The target is a nitroreductase from a Clostridiaceae bacterium.

Target sequence: MNETIKTILARRSVRAYKDKPVEADKIDLLLECALAAPTGRNVQPWFFSVVNSRDLLNRISAANKQIMSESADPMAKQAASDPNFDSFRGAPLVIIVSGRRDASMAAADCANAVENMAIAACSLGLGTCYLAGFKPALLAPGGKALLKELQIPEGYDPLYGLAIGYTNEDPGERPARDRTVIAKIN

Starting minibinder sequence: NDNPDGYEDPGEWAGNVIYTALLIKRYIAEHGTTDEEEIFAALYAISGVSEKTFRRVYRKVMAQ

Co-folded model of the target and the binder:
């Protein structure tokens, strides 16, 4: 089994990270891998906010926690009641990927870029976690200031985030996969 | 976030539900329509929730 396949099969969602920062050359490699993902008609309907700032991450998470605490949804209130609530899992680095609103393939194209980064990060000795739950803070009232700090252009919406850092947990064995969804046609 | 390794995270799920409601409200305000199928077609792919959840959230928004 070659190193590419080993890396794809080894990738796990990591939700606890060391404080150690991610090195700039590794960040650059992750971004090169993201930009290498295919896009529909080469539209490249993405924007990458590379967030090394724990202050900014904490402010987005706090705004999101507040929104959840005020929600009528019991699951949101329960999540917000956790004293360890952090939309970004304590990661030292988060890359937020935003999609162009009028591009029909933006969600798929951005998802491909995020997965490229997750696999590349794994090959570089980094853990990751694919995120979306932070987004209410960016769309709710007051979110325009946060979008400005993230430098997200007009006409783009945040779609996904990737928490990135040196792993501080053992995620354990991969859950079993349902193979009944595979039909081989001859 | 769908938790690609299968572990359910209530904060991620709740975030997607709240985000979906905000997307629907913004779409209605910007386009002046409440057509469920138009809104679903425009927003479902970026919502991060199941079709069942999306339509439940839509109905809750319309009931406000």
């Amino acid at each position: 089994m070659n190193e590419t396949i080993k890396t794809i099969l080894a990738r796990r969602s990591v939700r606890a990270y060391k404080d150690k920062p991610v090195e700039a050359d590794k960040i650059d490699l992750l971004l090169e891998c993201a930009l290498a993902a295919p896009t529909g008609r080469n539209v490249q309907p993405w924007f990458f906010s590379v967030v090394n700032s724990r202050d900014l991450l904490n402010r987005i998470s706090a705004a999101n926690k507040q929104i959840m605490s005020e929600s009528a949804d019991p699951m949101a209130k329960q999540a917000a009641s956790d004293p360890n609530f952090d939309s970004f899992r304590g990661a030292p680095l988060v890359i937020i990927v935003s999609g162009r609103r009028d591009a029909s393939m933006a969600a798929a194209d951005c998802a491909n870029a995020v997965e490229n980064m997750a696999i590349a990060a794994c090959s570089l000795g980094l853990g990751t976690c694919y995120l979306a739950g932070f987004k209410p803070a960016l769309l709710a009232p007051g979110g325009k200031a946060l979008l400005k700090e993230l430098q997200i252009p007009e006409g783009y919406d945040p779609l996904y985030g990737l928490a990135i850092g040196y792993t501080n947990e053992d995620p354990g064995e991969r859950p079993a996969r349902d193979r009944t969804v595979i039909a081989k046609i001859n | 976030n769908d938790n690609p390794d299968g572990y359910e995270d209530p904060g991620e799920w709740a975030g997607n539900v709240i985000y979906t409601a905000l997307l629907i409200k913004r779409y209605i305000a910007e386009h002046g329509t409440t057509d469920e199928e138009e809104i679903f077609a425009a927003l479902y792919a970026i919502s991060g929730v199941s079709e069942k959840t999306f339509r439940r959230v839509y109905r809750k928004v319309m009931a406000q």

All structures and changes in binding described here come from computational prediction, and none was measured.

What does A14P+L22W do to the starting design, whose first helix rests A14 against target M75 and A76, and L22 against target P136, L139 and A140?

The pair is predicted to destabilize the complex severely, so the starting design remains the working design. The candidate has no reliable binding pose. Proline interrupts a helix's backbone hydrogen bonds, and tryptophan may be too bulky for the leucine's place; either could be responsible.

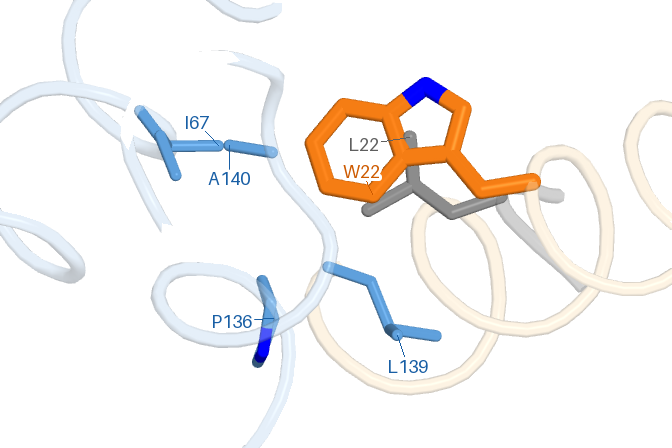
Binder mutation L22W near target I67, P136, L139 and A140, with the old side chain gray, the new one orange and target residues blue. Throughout, dashed lines are the polar contacts of just the one model drawn; the discussion ignores those that don't recur across predictions.

How does N3D+W13I fare, given that binder loop residue N3 hydrogen-bonds to target R15 and helical W13 lies against target M75?

This candidate is predicted to stabilize the complex and becomes the working design. D3 only grazes R15, while I13 keeps the contact with M75. A compact hydrophobic side chain may be enough beside the methionine, and extra negative charge may suit the nearby arginines, but the contacts offer no clear explanation.

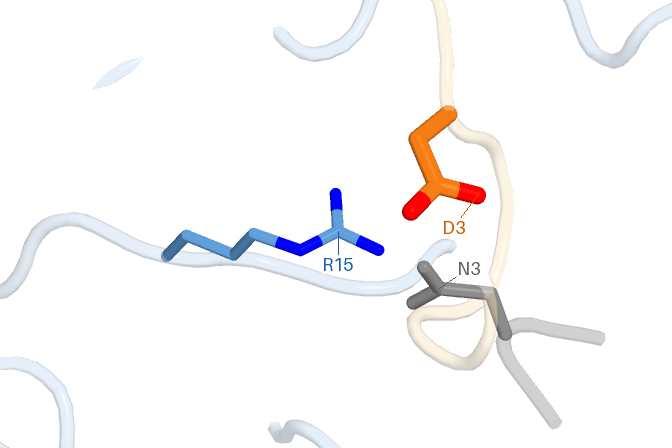
Binder mutation N3D beside target R15, with the old binder overlaid on the new pose.

In the binder's loop, D5 forms a salt bridge with target R11 and a hydrogen bond with S13; in its first helix, L23 touches target L139. What follows from D5S+L23P?

Strong destabilization is predicted, and both mutations are dropped. No dependable pose emerges. Serine gives up the charge that attracts arginine, and proline probably distorts the helix, so there are two plausible causes.

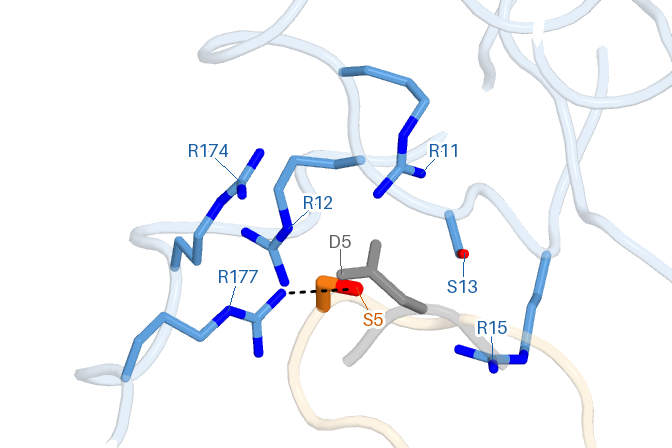
Binder mutation D5S near target R11, R12, S13, R15, R174 and R177.

What about P4K+Y19L, where binder loop residue P4 brushes target R15 and helical Y19 lies against target K135, P136 and L139?

The complex is predicted to be much less stable, leaving the working design unchanged. The candidate cannot be placed with confidence. Lysine may be repelled by the target's arginines, and leucine lacks the broad aromatic face that tyrosine offers.

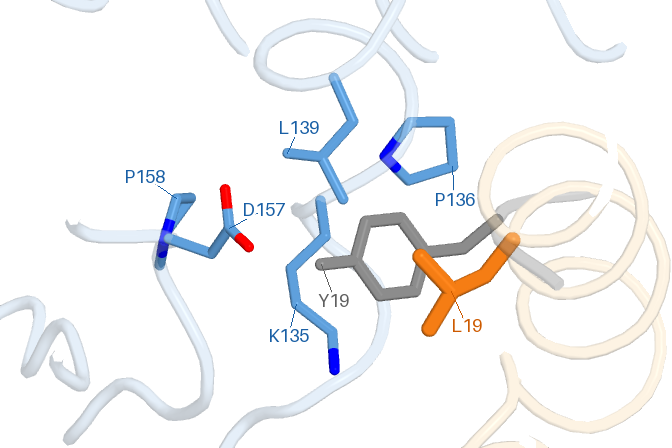
Binder mutation Y19L near target K135, P136, L139, D157 and P158.

Starting from the same contacts, binder P4 near target R15 and binder Y19 on target K135, P136 and L139, what does P4D+Y19W do?

It is predicted to stabilize the complex, and both mutations are carried forward. D4 forms salt bridges with target R11, R12 and R177, nestles against R12 and S13, and hydrogen-bonds to S13, including its backbone. W19 keeps the tyrosine's packing and extends it to target D157 and P158. Charge complementarity and a larger ring could both contribute.

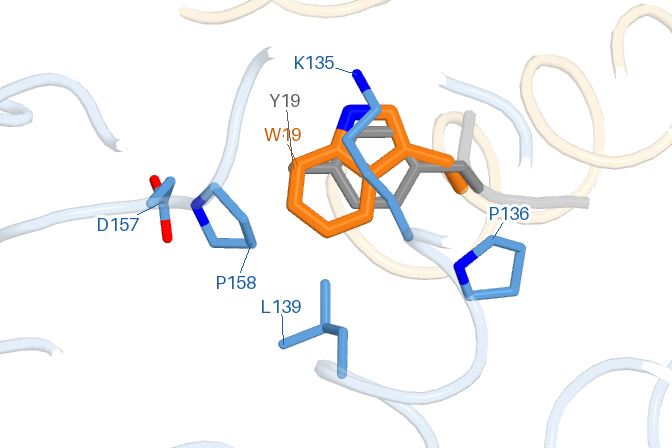
Binder mutation Y19W near target K135, P136, L139, D157 and P158.

Binder I13 sits against target M75, and W19 covers target K135, P136, L139, D157 and P158. What is the effect of I13R+W19Y?

The prediction is a large destabilization, so the working design stands. R13 finds no lasting partner. Y19 packs over a smaller area, though it hydrogen-bonds to the backbone of P158, and binder E12 loses its packing on target L131 and A132. Since tyrosine served in earlier working designs, the likelier culprit is arginine replacing a hydrophobic contact.

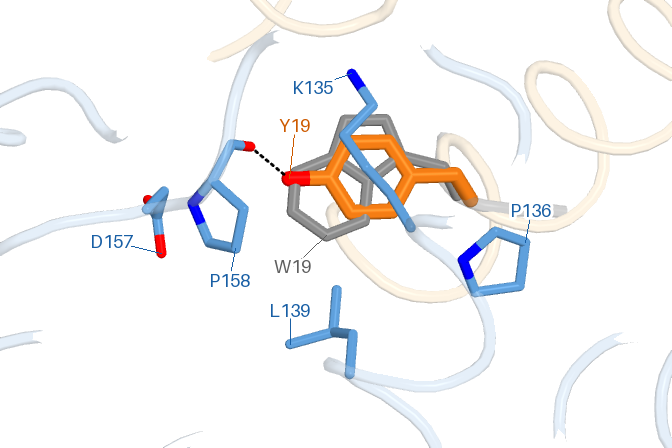
Binder mutation W19Y near target K135, P136, L139, D157 and P158.

What happens with D4E+G15A, when binder D4 engages target R11, R12, S13 and R177, and helical G15 lightly touches target M68, G133 and P136?

Predicted stability stays about the same, and the candidate is not adopted. E4 still pairs with R11 and R12, reaches target R174 in place of R177, and keeps the hydrogen bond to the S13 backbone. A15 packs against G133 and P136, while binder E12 loses its packing on target L131 and A132. The arginine cluster appears to accept either acid, although gains and losses may be cancelling.

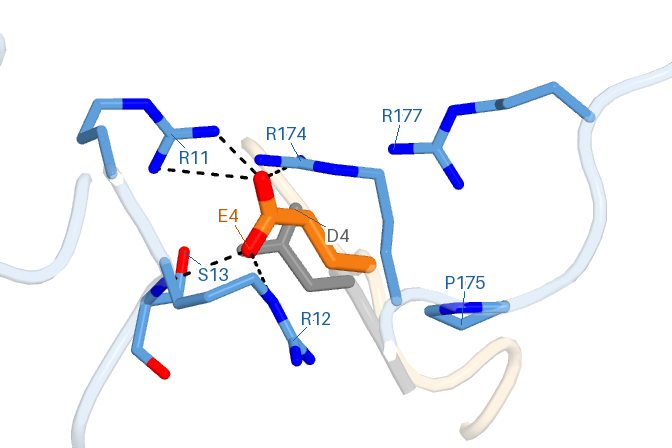
Binder mutation D4E near target R11, R12, S13, R174, P175 and R177.

Binder loop residue Y7 only skims target R89, whereas W19 spans target K135, P136, L139, D157 and P158. How does Y7W+W19Y compare?

It is predicted to destabilize the complex greatly and is set aside. W7 now lies against target Y130 and A132, and Y19 trades packing on D157 and P158 for a hydrogen bond to the P158 backbone. These contacts do not readily explain so large a loss, though the bulkier W7 may strain the loop.

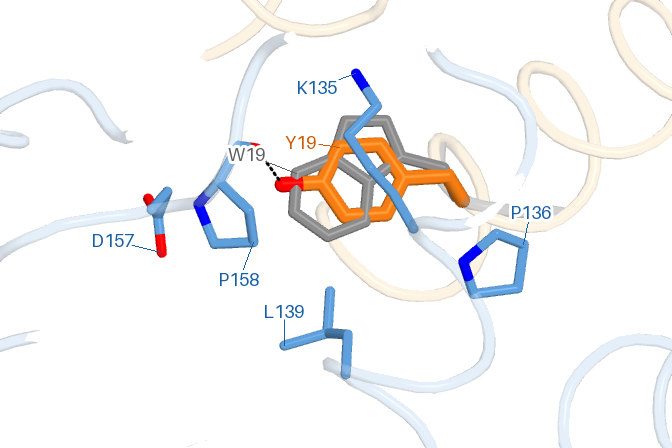
Binder mutation W19Y among target K135, P136, L139, D157 and P158.

What does E12K+R26Q do? In the binder's first helix, E12 packs on target L131 and A132 and hydrogen-bonds to the backbone of A132 and G133. R26 touches target L139 and pairs with D157, close to the like-charged R101.

A sharp drop in stability is predicted, and neither mutation is kept. The candidate has no trustworthy pose. Lysine cannot accept hydrogen bonds from backbone amides as glutamate can, and glutamine cannot form a salt bridge with D157, so both may cost something.

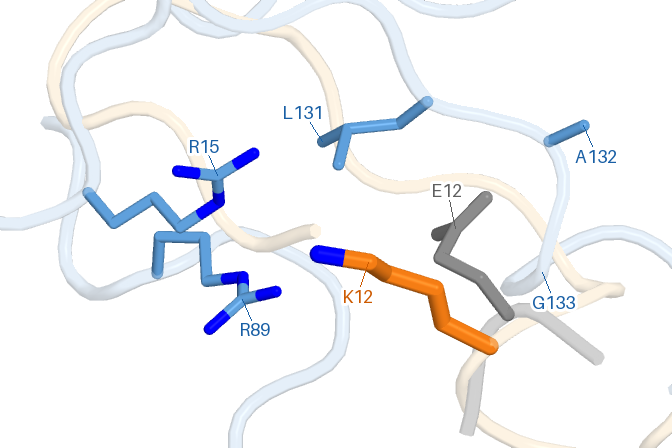
Binder mutation E12K near target R15, R89, L131, A132 and G133, with the variant overlaid on the earlier design's pose.

Binder loop residue D3 now has no steady target contact, and helical V17 just reaches target D73. What comes of D3T+V17I?

The pair is predicted to stabilize the complex, making this the working design. T3 brushes target R15, and I17 remains only lightly in touch with D73. The contacts do not account for the gain, which might instead reflect the binder's own conformation.

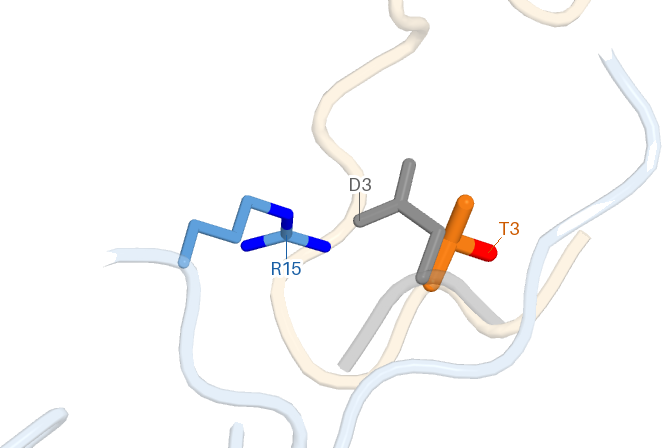
Binder mutation D3T beside target R15.

How does D5W+G11Y turn out, with binder D5 now salt-bridged to target R15 and helical G11 lying just within reach of target M68, A79 and G133?

Heavy destabilization is predicted, and the candidate is discarded. W5 packs on target Y130 and Y160 and hydrogen-bonds to the Y130 backbone. Y11 meets target A79, F85, D86 and R89 and hydrogen-bonds to D82. The pose shifts, however: binder D9 gains target R15 and A14 gains M68, while binder D2 loses its packing on Y130, and D4 loses packing on R12 and a hydrogen bond to S13. The large rings probably make their contacts at the expense of the original fit.

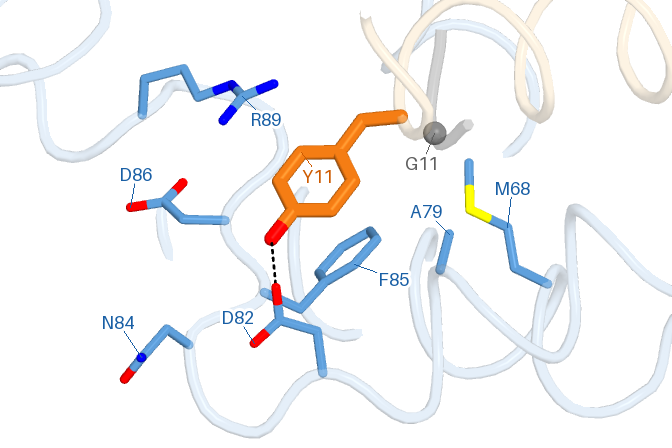
Binder mutation G11Y near target M68, A79, D82, N84, F85, D86 and R89.

Binder E12 lies on target L131 and A132 and bonds to the backbone of A132 and G133, while A45, in the second helix, grazes target A107. What does E12R+A45P bring?

It is predicted to destabilize the complex, so the working design holds. R12 of the binder loses the hydrogen bonds and scarcely reaches G133, while P45 still grazes A107. Binder P10 and W19 lose packing on target Q78 and P136, respectively. As with lysine, a basic residue seems a poor substitute for E12, though proline may also disturb the second helix.

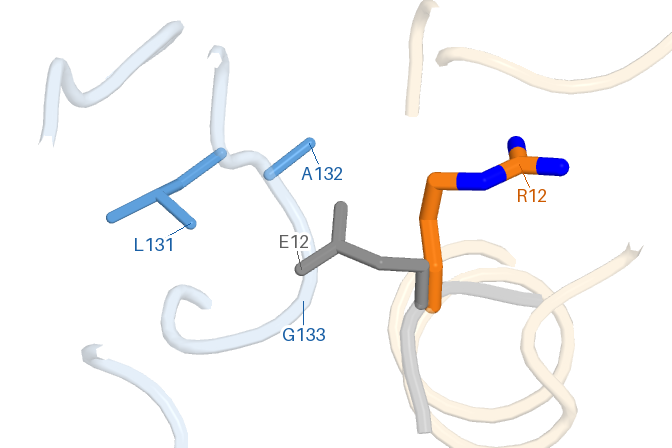
Binder mutation E12R near target L131, A132 and G133.

What is expected from D9A+R26W, where binder loop residue D9 pairs with target R89, and R26 pairs with target D157 while lying against L139 and near R101?

The complex is predicted to be strongly destabilized, and the mutations are left behind. No convincing pose is found. Neither replacement can form a salt bridge, which probably outweighs any relief of repulsion from R101, but their separate effects are unknown.

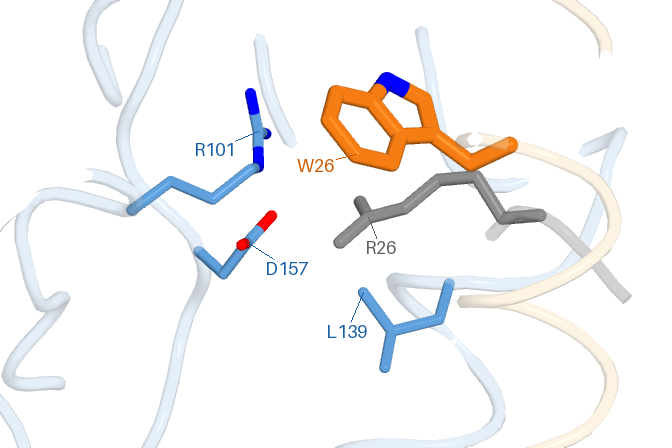
Binder mutation R26W near target R101, L139 and D157.

Binder loop residue D2 pairs with target R11, hydrogen-bonds to S13 and, through backbone, to R15, and packs on Y130; T3 brushes R15. How does D2I+T3W fare?

A large destabilization is predicted, and the working design is retained. I2 has no persistent contact, while W3 settles against target Y130, A132 and Y160. Binder D4 loses its salt bridges with target R11 and R12, and binder D5 takes them over. The hydrophobic pair seems to pull the acidic loop out of its earlier alignment.

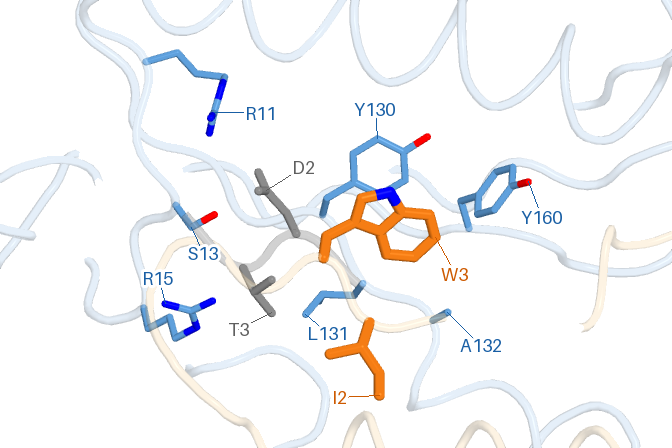
Binder mutations T3W and D2I near target R11, S13, R15, Y130, L131, A132 and Y160.

What does A14S+I18M do to the binder's first helix, where A14 contacts target M75 and A76, and I18 contacts target I67, M68 and P136?

These mutations are predicted to destabilize the complex severely and are not kept. The pose becomes uncertain. Serine brings a hydroxyl to a nonpolar patch, and flexible methionine may fill the space less snugly than branched isoleucine; either could matter.

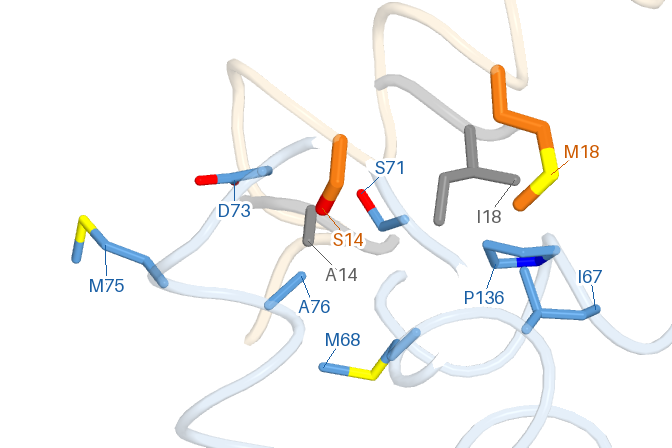
Binder mutations I18M and A14S near target I67, M68, S71, D73, M75, A76 and P136.

With binder D2 engaging target R11, S13, R15 and Y130, and binder L23 resting on target L139, what is the result of D2G+L23M?

Stability is predicted to be essentially unchanged, and the working design stays. G2 makes only glancing contact with S13 and Y130, and M23 keeps L139. Binder P10 gains packing on target A79, and A14 on M68. The contacts of D2 thus look dispensable, which points toward T3W or the hydrophobic isoleucine as the problem in D2I+T3W.

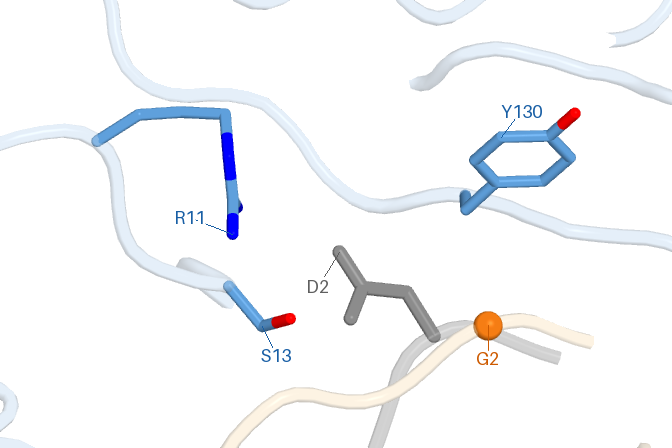
Binder mutation D2G near target R11, S13 and Y130.

What about D2E+W19Y, which alters binder D2, in contact with target R11, S13, R15 and Y130, and binder W19, lying across target K135, P136, L139, D157 and P158?

Little change in stability is predicted, and the candidate is not taken up. E2 keeps only the packing on Y130, Y19 retains K135, P136 and L139, and binder P10 gains target A79. Tyrosine appears adequate here, suggesting that I13R and Y7W drove the earlier losses alongside W19Y, and that P4D supplied much of the gain alongside Y19W. Those candidates had slightly different backgrounds, so this remains an inference.

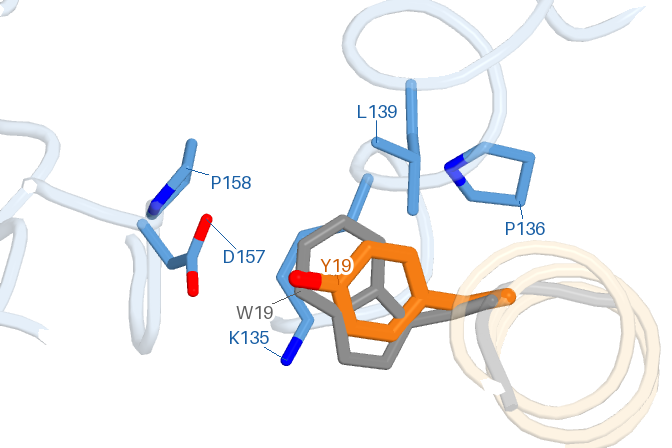
Binder mutation W19Y beside target K135, P136, L139, D157 and P158.

Binder G15 sits close to target M68, G133 and P136, and W19 packs on target K135, P136, L139, D157 and P158. What does G15Y+W19F do?

It is predicted to destabilize the complex greatly and is rejected. No reliable pose remains. Position 15 accommodated alanine but probably has no room for a ring. Phenylalanine resembles the tolerated tyrosine, making it the less likely cause, though it is not tested alone.

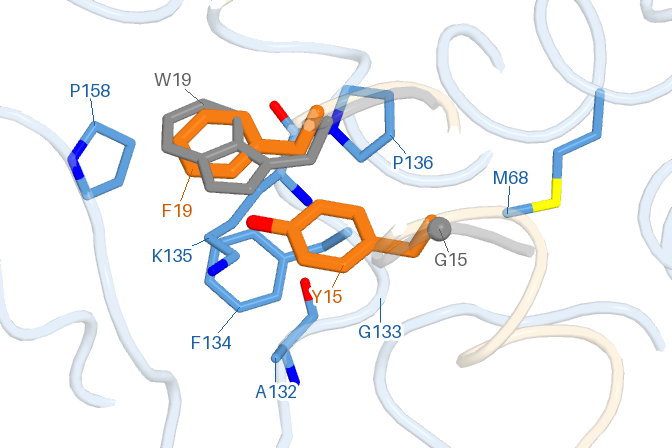
Binder mutations W19F and G15Y near target M68, A132, G133, F134, K135, P136 and P158, with the variant overlaid on the earlier design's pose.

The best design overall is the working design reached with D3T+V17I. It differs from the start by N3T+P4D+W13I+V17I+Y19W and is predicted to form a far more stable complex, with a confidently modelled interface.

Final sequence: NDTDDGYEDPGEIAGNIIWTALLIKRYIAEHGTTDEEEIFAALYAISGVSEKTFRRVYRKVMAQ

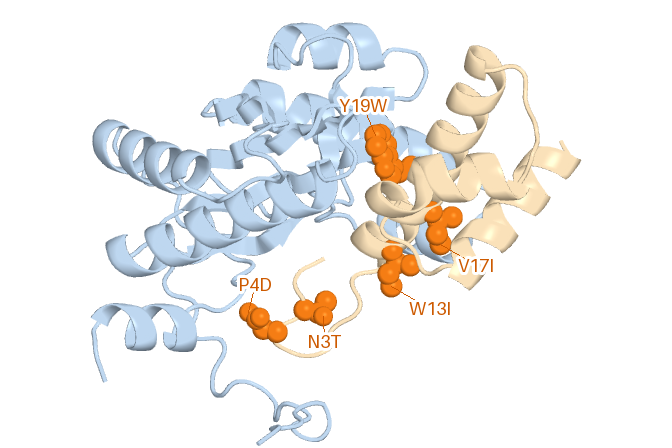
The whole final complex, with the target pale blue, the binder pale orange and side chains that differ from the start shown as orange spheres.

For this target, the predictions favor an acidic loop followed by a closely fitting, largely hydrophobic helix face. In the binder's loop, position 4 suits aspartate or glutamate facing target R11, R12 and neighboring arginines. D5 and D9 pair with target R15 and R89, while position 2 is more forgiving. Binder E12 supplies hydrogen bonds to the backbone of target A132 and G133.

Along the binder's first helix, the favored pattern is a hydrophobic residue at 13 and alanine at 14 against target M75, glycine or alanine at 15, and isoleucine at 18 against target I67, M68 and P136. Tryptophan or tyrosine at 19 covers target K135, P136 and L139. Leucine at 22 and leucine or methionine at 23 also meet L139, and R26 pairs with target D157. Binder I46, never varied, adds packing on target L159 from the second helix.

The predictions disfavor prolines introduced into the helices, positive charges at binder positions 4, 12 and 13, loss of the charges at 5, 9 and 26, and larger aromatic side chains at 3, 5, 7, 11, 15 and 22, even when they add contacts. Because every candidate carries two mutations, these preferences are inferred from pairs and are less certain for any single position.